Designing a minibinder against an IrrE N-terminal-like domain

The surface covered by this binder is a largely helical patch with a hydrophobic middle and lysines at either side. It belongs to an IrrE N-terminal-like domain-containing protein from Bacillota. All structures and outcomes here are computational predictions, and none has been confirmed by experiment.

Target sequence: MDYKTKKMSRKTARMLAGILRKIFEVDPGGAFPILDVLEKIPDKFENSNYEVVDDDKLDINNPARCFQNAAGGFTIQIKESVYDGAYRYYTGAYRDHITHELCHVFLFSIGYTPVMDRSFNDNELKAYESVEWQAKAVCGEVMMPYEETKGMIPYEIMAKYGVSSAQAKYRQKY

Starting binder, 76 residues: SNNKKFDEMTDDDLYELFKEATGSDDYDDMLVVRDIITMYKIDPGLKGIGIDELKKLDISLEALLDFVGEVLARDN

Structure prediction before any mutation:
Amino acid sequence: MDYKTKKMSRKTARMLAGILRKIFEVDPGGAFPILDVLEKIPDKFENSNYEVVDDDKLDINNPARCFQNAAGGFTIQIKESVYDGAYRYYTGAYRDHITHELCHVFLFSIGYTPVMDRSFNDNELKAYESVEWQAKAVCGEVMMPYEETKGMIPYEIMAKYGVSSAQAKYRQKY
Amino acid sequence: SNNKKFDEMTDDDLYELFKEATGSDDYDDMLVVRDIITMYKIDPGLKGIGIDELKKLDISLEALLDFVGEVLARDN
Repeated sequence: MDYKTKKMSRKTARMLAGILRKIFEVDPGGAFPILDVLEKIPDKFENSNYEVVDDDKLDINNPARCFQNAAGGFTIQIKESVYDGAYRYYTGAYRDHITHELCHVFLFSIGYTPVMDRSFNDNELKAYESVEWQAKAVCGEVMMPYEETKGMIPYEIMAKYGVSSAQAKYRQKY
Repeated sequence: SNNKKFDEMTDDDLYELFKEATGSDDYDDMLVVRDIITMYKIDPGLKGIGIDELKKLDISLEALLDFVGEVLARDN
């Protein structure tokens, strides 16, 4: 299920990703250290946290999710298998799933909130207004910063940033 | 002029002010600046990071800072 929100260009996505890396004090030139970043969420986002849950607590096709908690902040829930895949095997796809949810938290906190507008025509939902497109775009920029990777071939991006072949090929397209 | 507060401005409202203040008609640059203004309102401690991002735009930093200041002043 996708939702409409305020507009985001790819230029904006690159800027926001750079800011997110700076908020978490991530050095340039390497993989986004999502598991270390998760530990810092309570310090950087008010009333926010993450938790690892048994895989059966989330739908079979949902590796992780985020939701607004009772305190008004956000909780990221991550399947144990996904967390372990990111931790033990440094799997780029699992790290992407988790980072994607962090991007939802960040974007929501800066005003990229869903709009319920009955006059809005869903058939005209543009990619740059899509909540899921926006999170994917920012997540890609967080994991593979544009300025650092634009001169690299896919294998270099995979090796240096710890991402999958599909992610590295996505980077070169955008 | 209309003197709308930032929260009351549409993207098109902000774009017209952006063009007048900066001389730029780059809508995507306006969206970058919109989000920087939003972040400043939420956490003024992000000001230094925001300035670094403004410097990357092909627009006078002085014009950008004047624009940001004008928009923030609308909210008192």

The binder's second helix lies across target Met15, Leu16, Ile19 and Ile110, with acidic residues near Lys6 and Lys11. Its third helix reaches target Lys22. Every replacement is in the binder, and each mutant is compared with the baseline, the best design so far.

The mutant p.Asp35Ser is predicted to weaken binding. In helix 2, Asp35 forms a salt bridge with target Lys6 and a hydrogen bond with Tyr112. The short, neutral serine loses both and touches Ile110 instead. The binder shifts, gaining some contacts and losing others, which suggests that the aspartate anchors it.

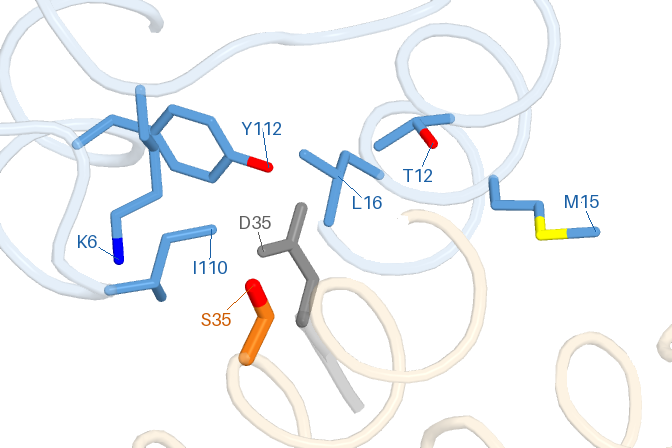
Binder p.Asp35Ser, with the old side chain gray, the new one orange, and target residues including Lys6, Ile110 and Tyr112 blue. Dashes in these pictures mark polar contacts in a single prediction; the discussion ignores those that don't recur across predictions.

With p.Asp26Phe, predicted binding weakens. The loop aspartate pairs with target Lys11, whereas phenylalanine finds no lasting partner, and binder Asp28 also loses contact with that lysine. The missing negative charge is the likely cause.

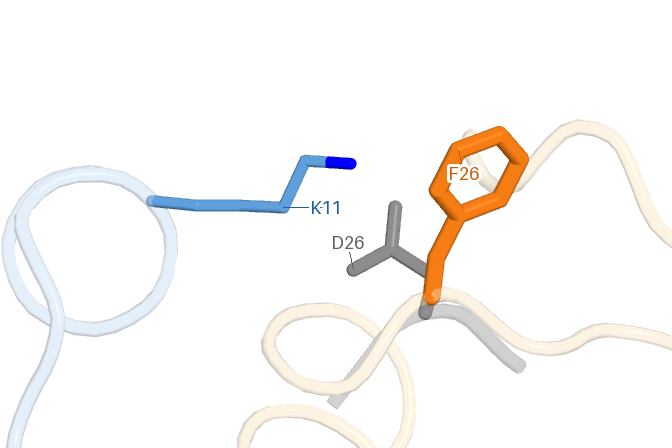
Binder p.Asp26Phe beside target Lys11.

Together, p.Leu17Met and p.Met39Val are predicted to strengthen binding. Position 17, in helix 1, has no steady target contact before or after. In helix 2, Met39 touches target Met15, Leu16, Ile19 and Ile110, while valine keeps only Ile19. These contacts do not explain the gain, and neither replacement can be credited alone. Both enter the baseline.

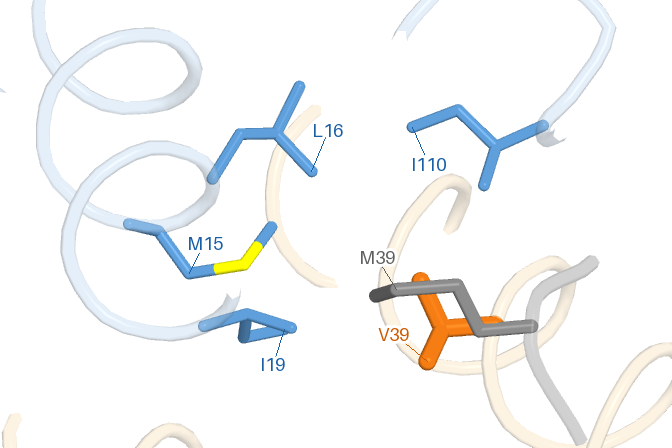
Binder p.Met39Val with target Met15, Leu16, Ile19 and Ile110.

Combining p.Arg34Tyr, p.Ile36Trp and p.Glu53Tyr is predicted to weaken binding greatly. In the baseline, Arg34 hydrogen-bonds to target Tyr112 and the Lys7 backbone, Ile36 rests on Met15, and Glu53 pairs with Lys22. The mutant has no reliable placement, so its contacts are unknown. Aromatic bulk and lost polar partners are both plausible causes.

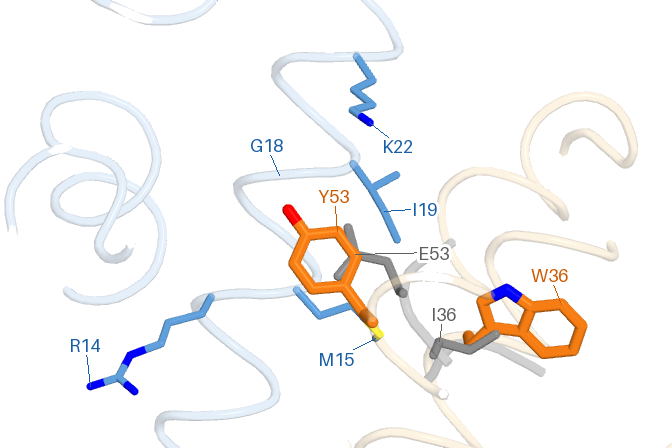
Binder p.Glu53Tyr and p.Ile36Trp near target Met15, Ile19 and Lys22.

For p.Asp11Phe, p.Asp26Ala and p.Glu53Arg, the prediction is much weaker binding. Three acids disappear, including the partners of target Lys11 and Lys22, and the binder can no longer be positioned with confidence. A more positive binder probably suits this lysine-rich surface poorly.

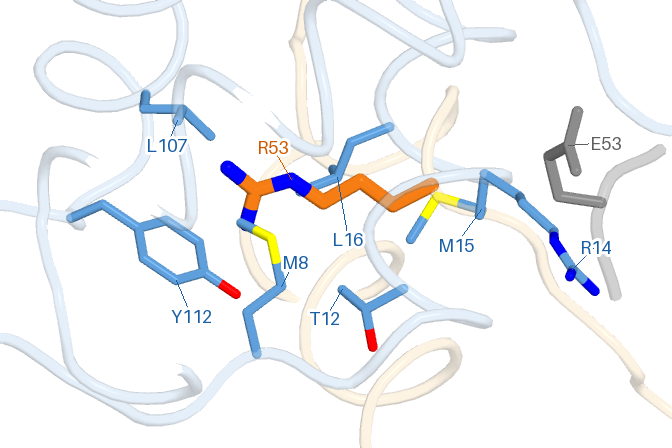
Binder p.Glu53Arg, overlaid on the earlier design's pose, near target Arg14, Met15 and Leu16.

The replacement p.Gly45Asp leaves predicted binding essentially unchanged. Neither residue at this helix 3 position makes steady contact with the target, so the added charge apparently has no partner. The baseline keeps glycine.

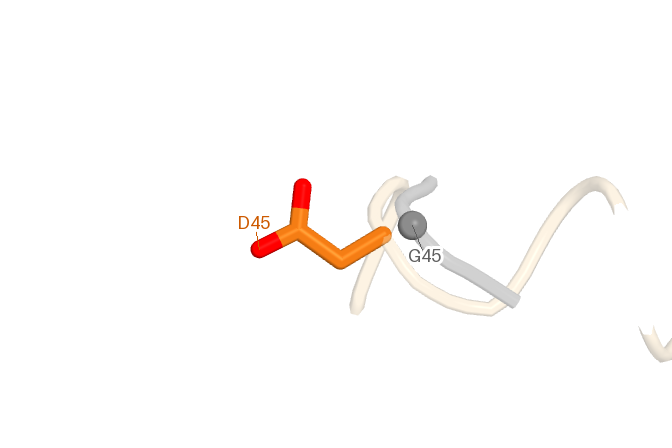
Binder p.Gly45Asp, with no target residue near enough to draw.

On its own, p.Asp11Ile is predicted to weaken binding sharply. Asp11, in helix 1, only grazes target Lys7, yet with isoleucine the complex becomes uncertain. So faint a contact does not explain the loss. The aspartate may provide longer-range attraction to the lysines or support the binder's fold.

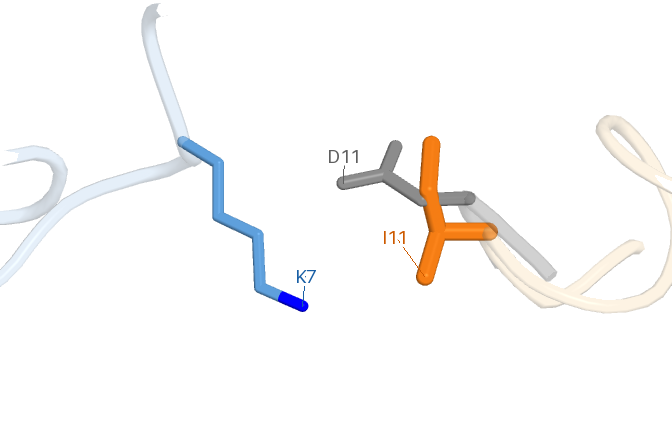
Binder p.Asp11Ile, overlaid on the earlier design's pose, beside target Lys7.

The mutant carrying p.Ser1Met, p.Asp13Glu and p.Val32Ala is predicted to bind far more weakly, and no dependable arrangement emerges. Of the original residues, only Val32 in helix 2 holds the target, fitting against Lys11, Thr12 and Met15. Alanine would fill less of that space, although the other replacements may contribute.

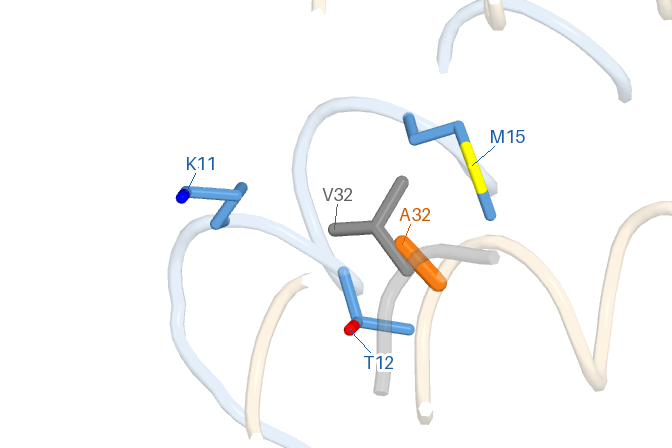
Binder p.Val32Ala with target Lys11, Thr12 and Met15.

Next, p.Val32Ser is predicted to weaken binding. Serine gains a hydrogen bond to target Thr12 but gives up valine's packing against Lys11, Thr12 and Met15. One polar bond seems a poor exchange for a branched hydrophobic side chain here.

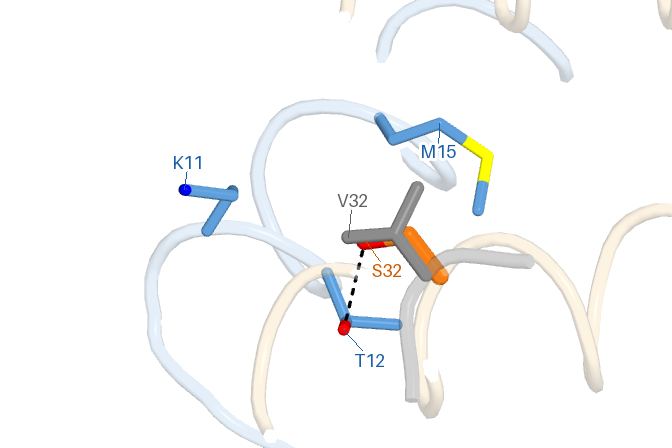
Binder p.Val32Ser with target Lys11, Thr12 and Met15.

Introducing p.Ile36Asn, p.Ile49Arg and p.Asp52Phe greatly weakens predicted binding. Previously, Ile36 covers target Met15, Ile49 lies against Ile19 and Lys22, and Asp52 just brushes Lys22. The new contacts cannot be read because the placement is unreliable. Polar groups may be unwelcome on this hydrophobic patch, especially an arginine beside a lysine.

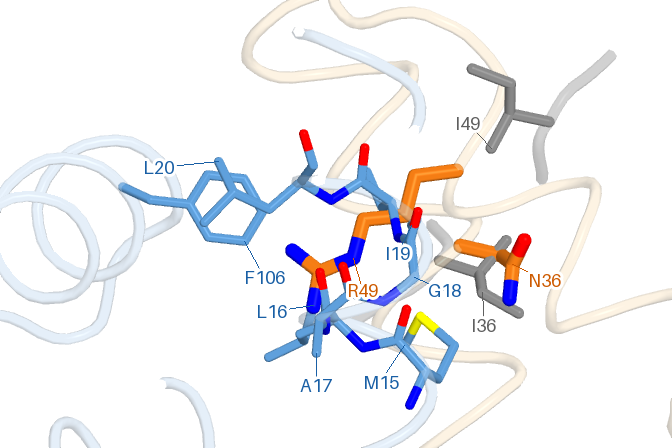
Binder p.Ile49Arg and p.Ile36Asn, overlaid on the earlier design's pose, near target Met15, Ile19 and Phe106.

The pair p.Ile36Val and p.Val39Thr is predicted to weaken binding severely. Val36 still reaches target Met15 with one carbon fewer, while Thr39 scarcely meets Ile19, on which Val39 rests. Threonine resembles valine in shape but swaps a methyl for a hydroxyl. Thinner hydrophobic cover at either position could explain the result.

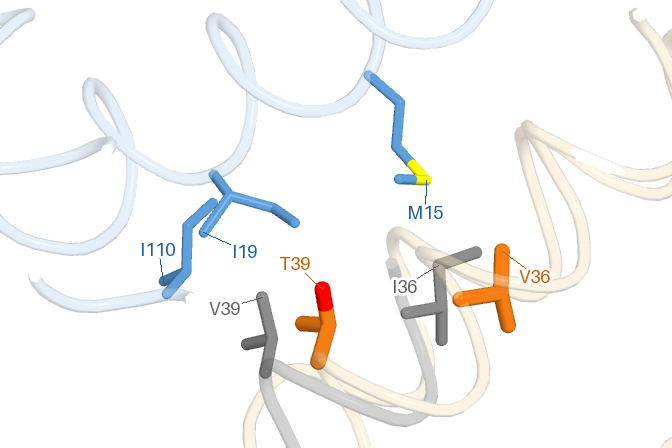
Binder p.Val39Thr and p.Ile36Val with target Met15, Ile19 and Ile110.

With p.Asp11Ser, p.Asp29Asn and p.Asp35Pro, binding is predicted to weaken drastically, and the binder's position is left unresolved. Asp29 and Asp35 supply the baseline's salt bridges to target Lys11 and Lys6, which neutral residues cannot form. Proline may also distort helix 2, and Asp11 is again missing, so the blame cannot be divided.

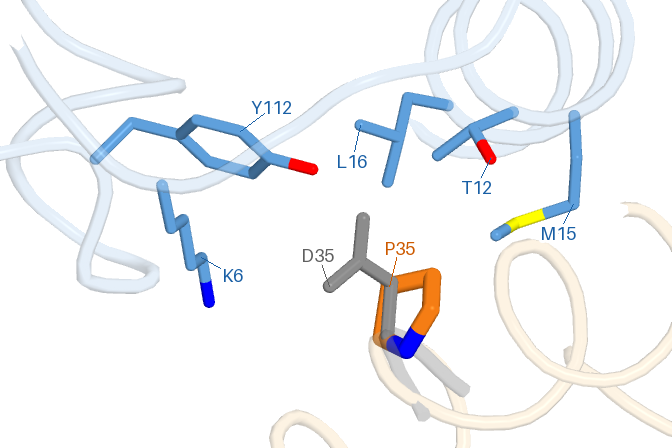
Binder p.Asp35Pro, overlaid on the earlier design's pose, near target Lys6, Thr12 and Tyr112.

The combination p.Met9Ile, p.Ala21Lys and p.Gly50Leu is predicted to strengthen binding greatly. Positions 9 and 21 have no steady target contact in either design. In helix 3, Leu50 reaches target Ile19, which glycine does not, while binder Ile49 lets go of it. Leucine could improve packing or stiffen the helix, but its effect is not isolated. All three join the baseline.

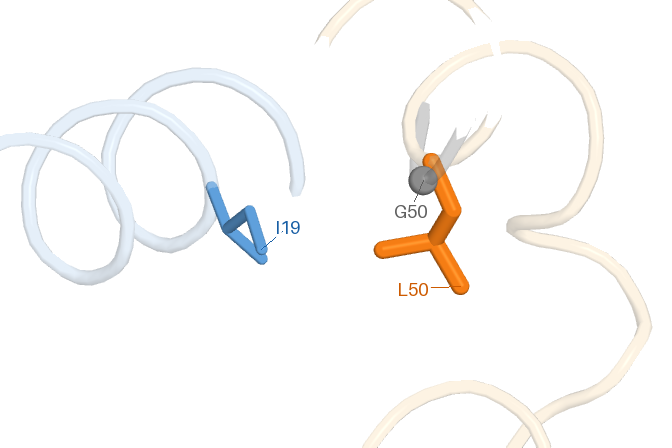
Binder p.Gly50Leu beside target Ile19.

Making p.Val32Pro and p.Ser60Asn is predicted to weaken binding substantially. Proline retains valine's contacts with target Thr12 and Met15 but loses Lys11, and binder Val39 gains packing against Ile110. Loop position 60 has no steady contact either way. Poorer cover of Lys11 or strain in helix 2 may be responsible, though the asparagine cannot be excluded.

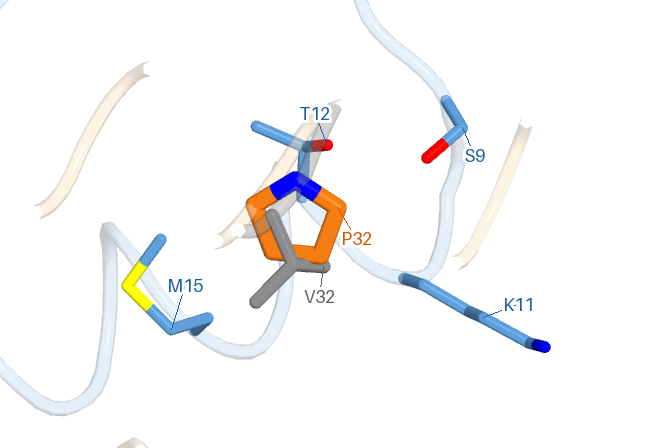
Binder p.Val32Pro with target Ser9, Lys11, Thr12 and Met15.

The mutant p.Val39Leu is predicted to strengthen binding. In this baseline, valine only skims target Ile19 and Ile110, whereas leucine settles against Ile19 and Phe106. Meanwhile binder Leu46 loses contact with target Ile23, and binder Leu50 with Ile19. Since the long methionine belongs to a poorer design, shape probably matters here along with reach. Leucine is kept.

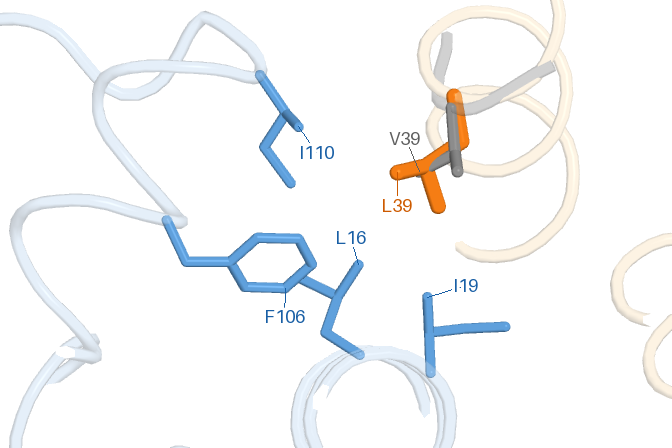
Binder p.Val39Leu with target Leu16, Ile19, Phe106 and Ile110.

This is the best design overall, with a confidently modelled interface and far stronger predicted binding than the start. It carries p.Met9Ile, p.Leu17Met, p.Ala21Lys, p.Met39Leu and p.Gly50Leu.

Final binder: SNNKKFDEITDDDLYEMFKEKTGSDDYDDMLVVRDIITLYKIDPGLKGILIDELKKLDISLEALLDFVGEVLARDN

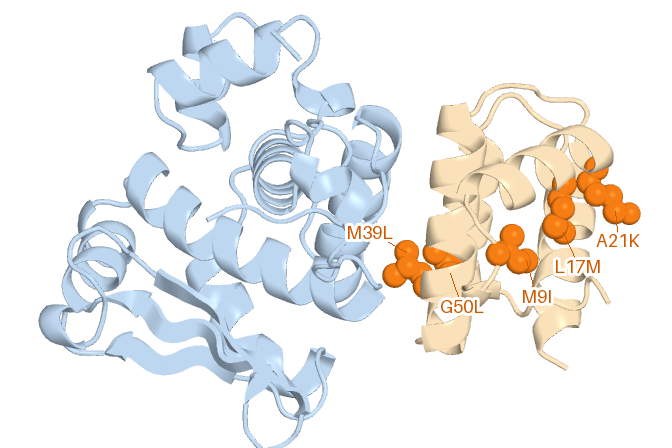
The final complex, with the target pale blue, the binder pale orange, and side chains that differ from the start as orange spheres.

The predictions favor a hydrophobic center on the binder: Val32 against target Lys11, Thr12 and Met15, Ile36 on Met15, and Leu39 on Ile19 and Phe106. Binder Thr38 and Ile42 cover target Ile110 but remain untested. Leu50 belongs to a favorable combination, though it ends without steady target contact.

Around that center, the predictions favor acids facing the target's lysines: Asp35 for Lys6, Asp26 and Asp29 for Lys11, and Glu53 for Lys22, with binder Asp11 retained despite its slight contact. Single replacements support Asp11, Asp26, Val32, Asp35 and Leu39, while the evidence for Asp29, Arg34, Ile36, Ile49 and Glu53 comes only from combinations. The predictions argue against removing these acids, making the center polar, or putting proline or bulky aromatics into the contact face of helix 2.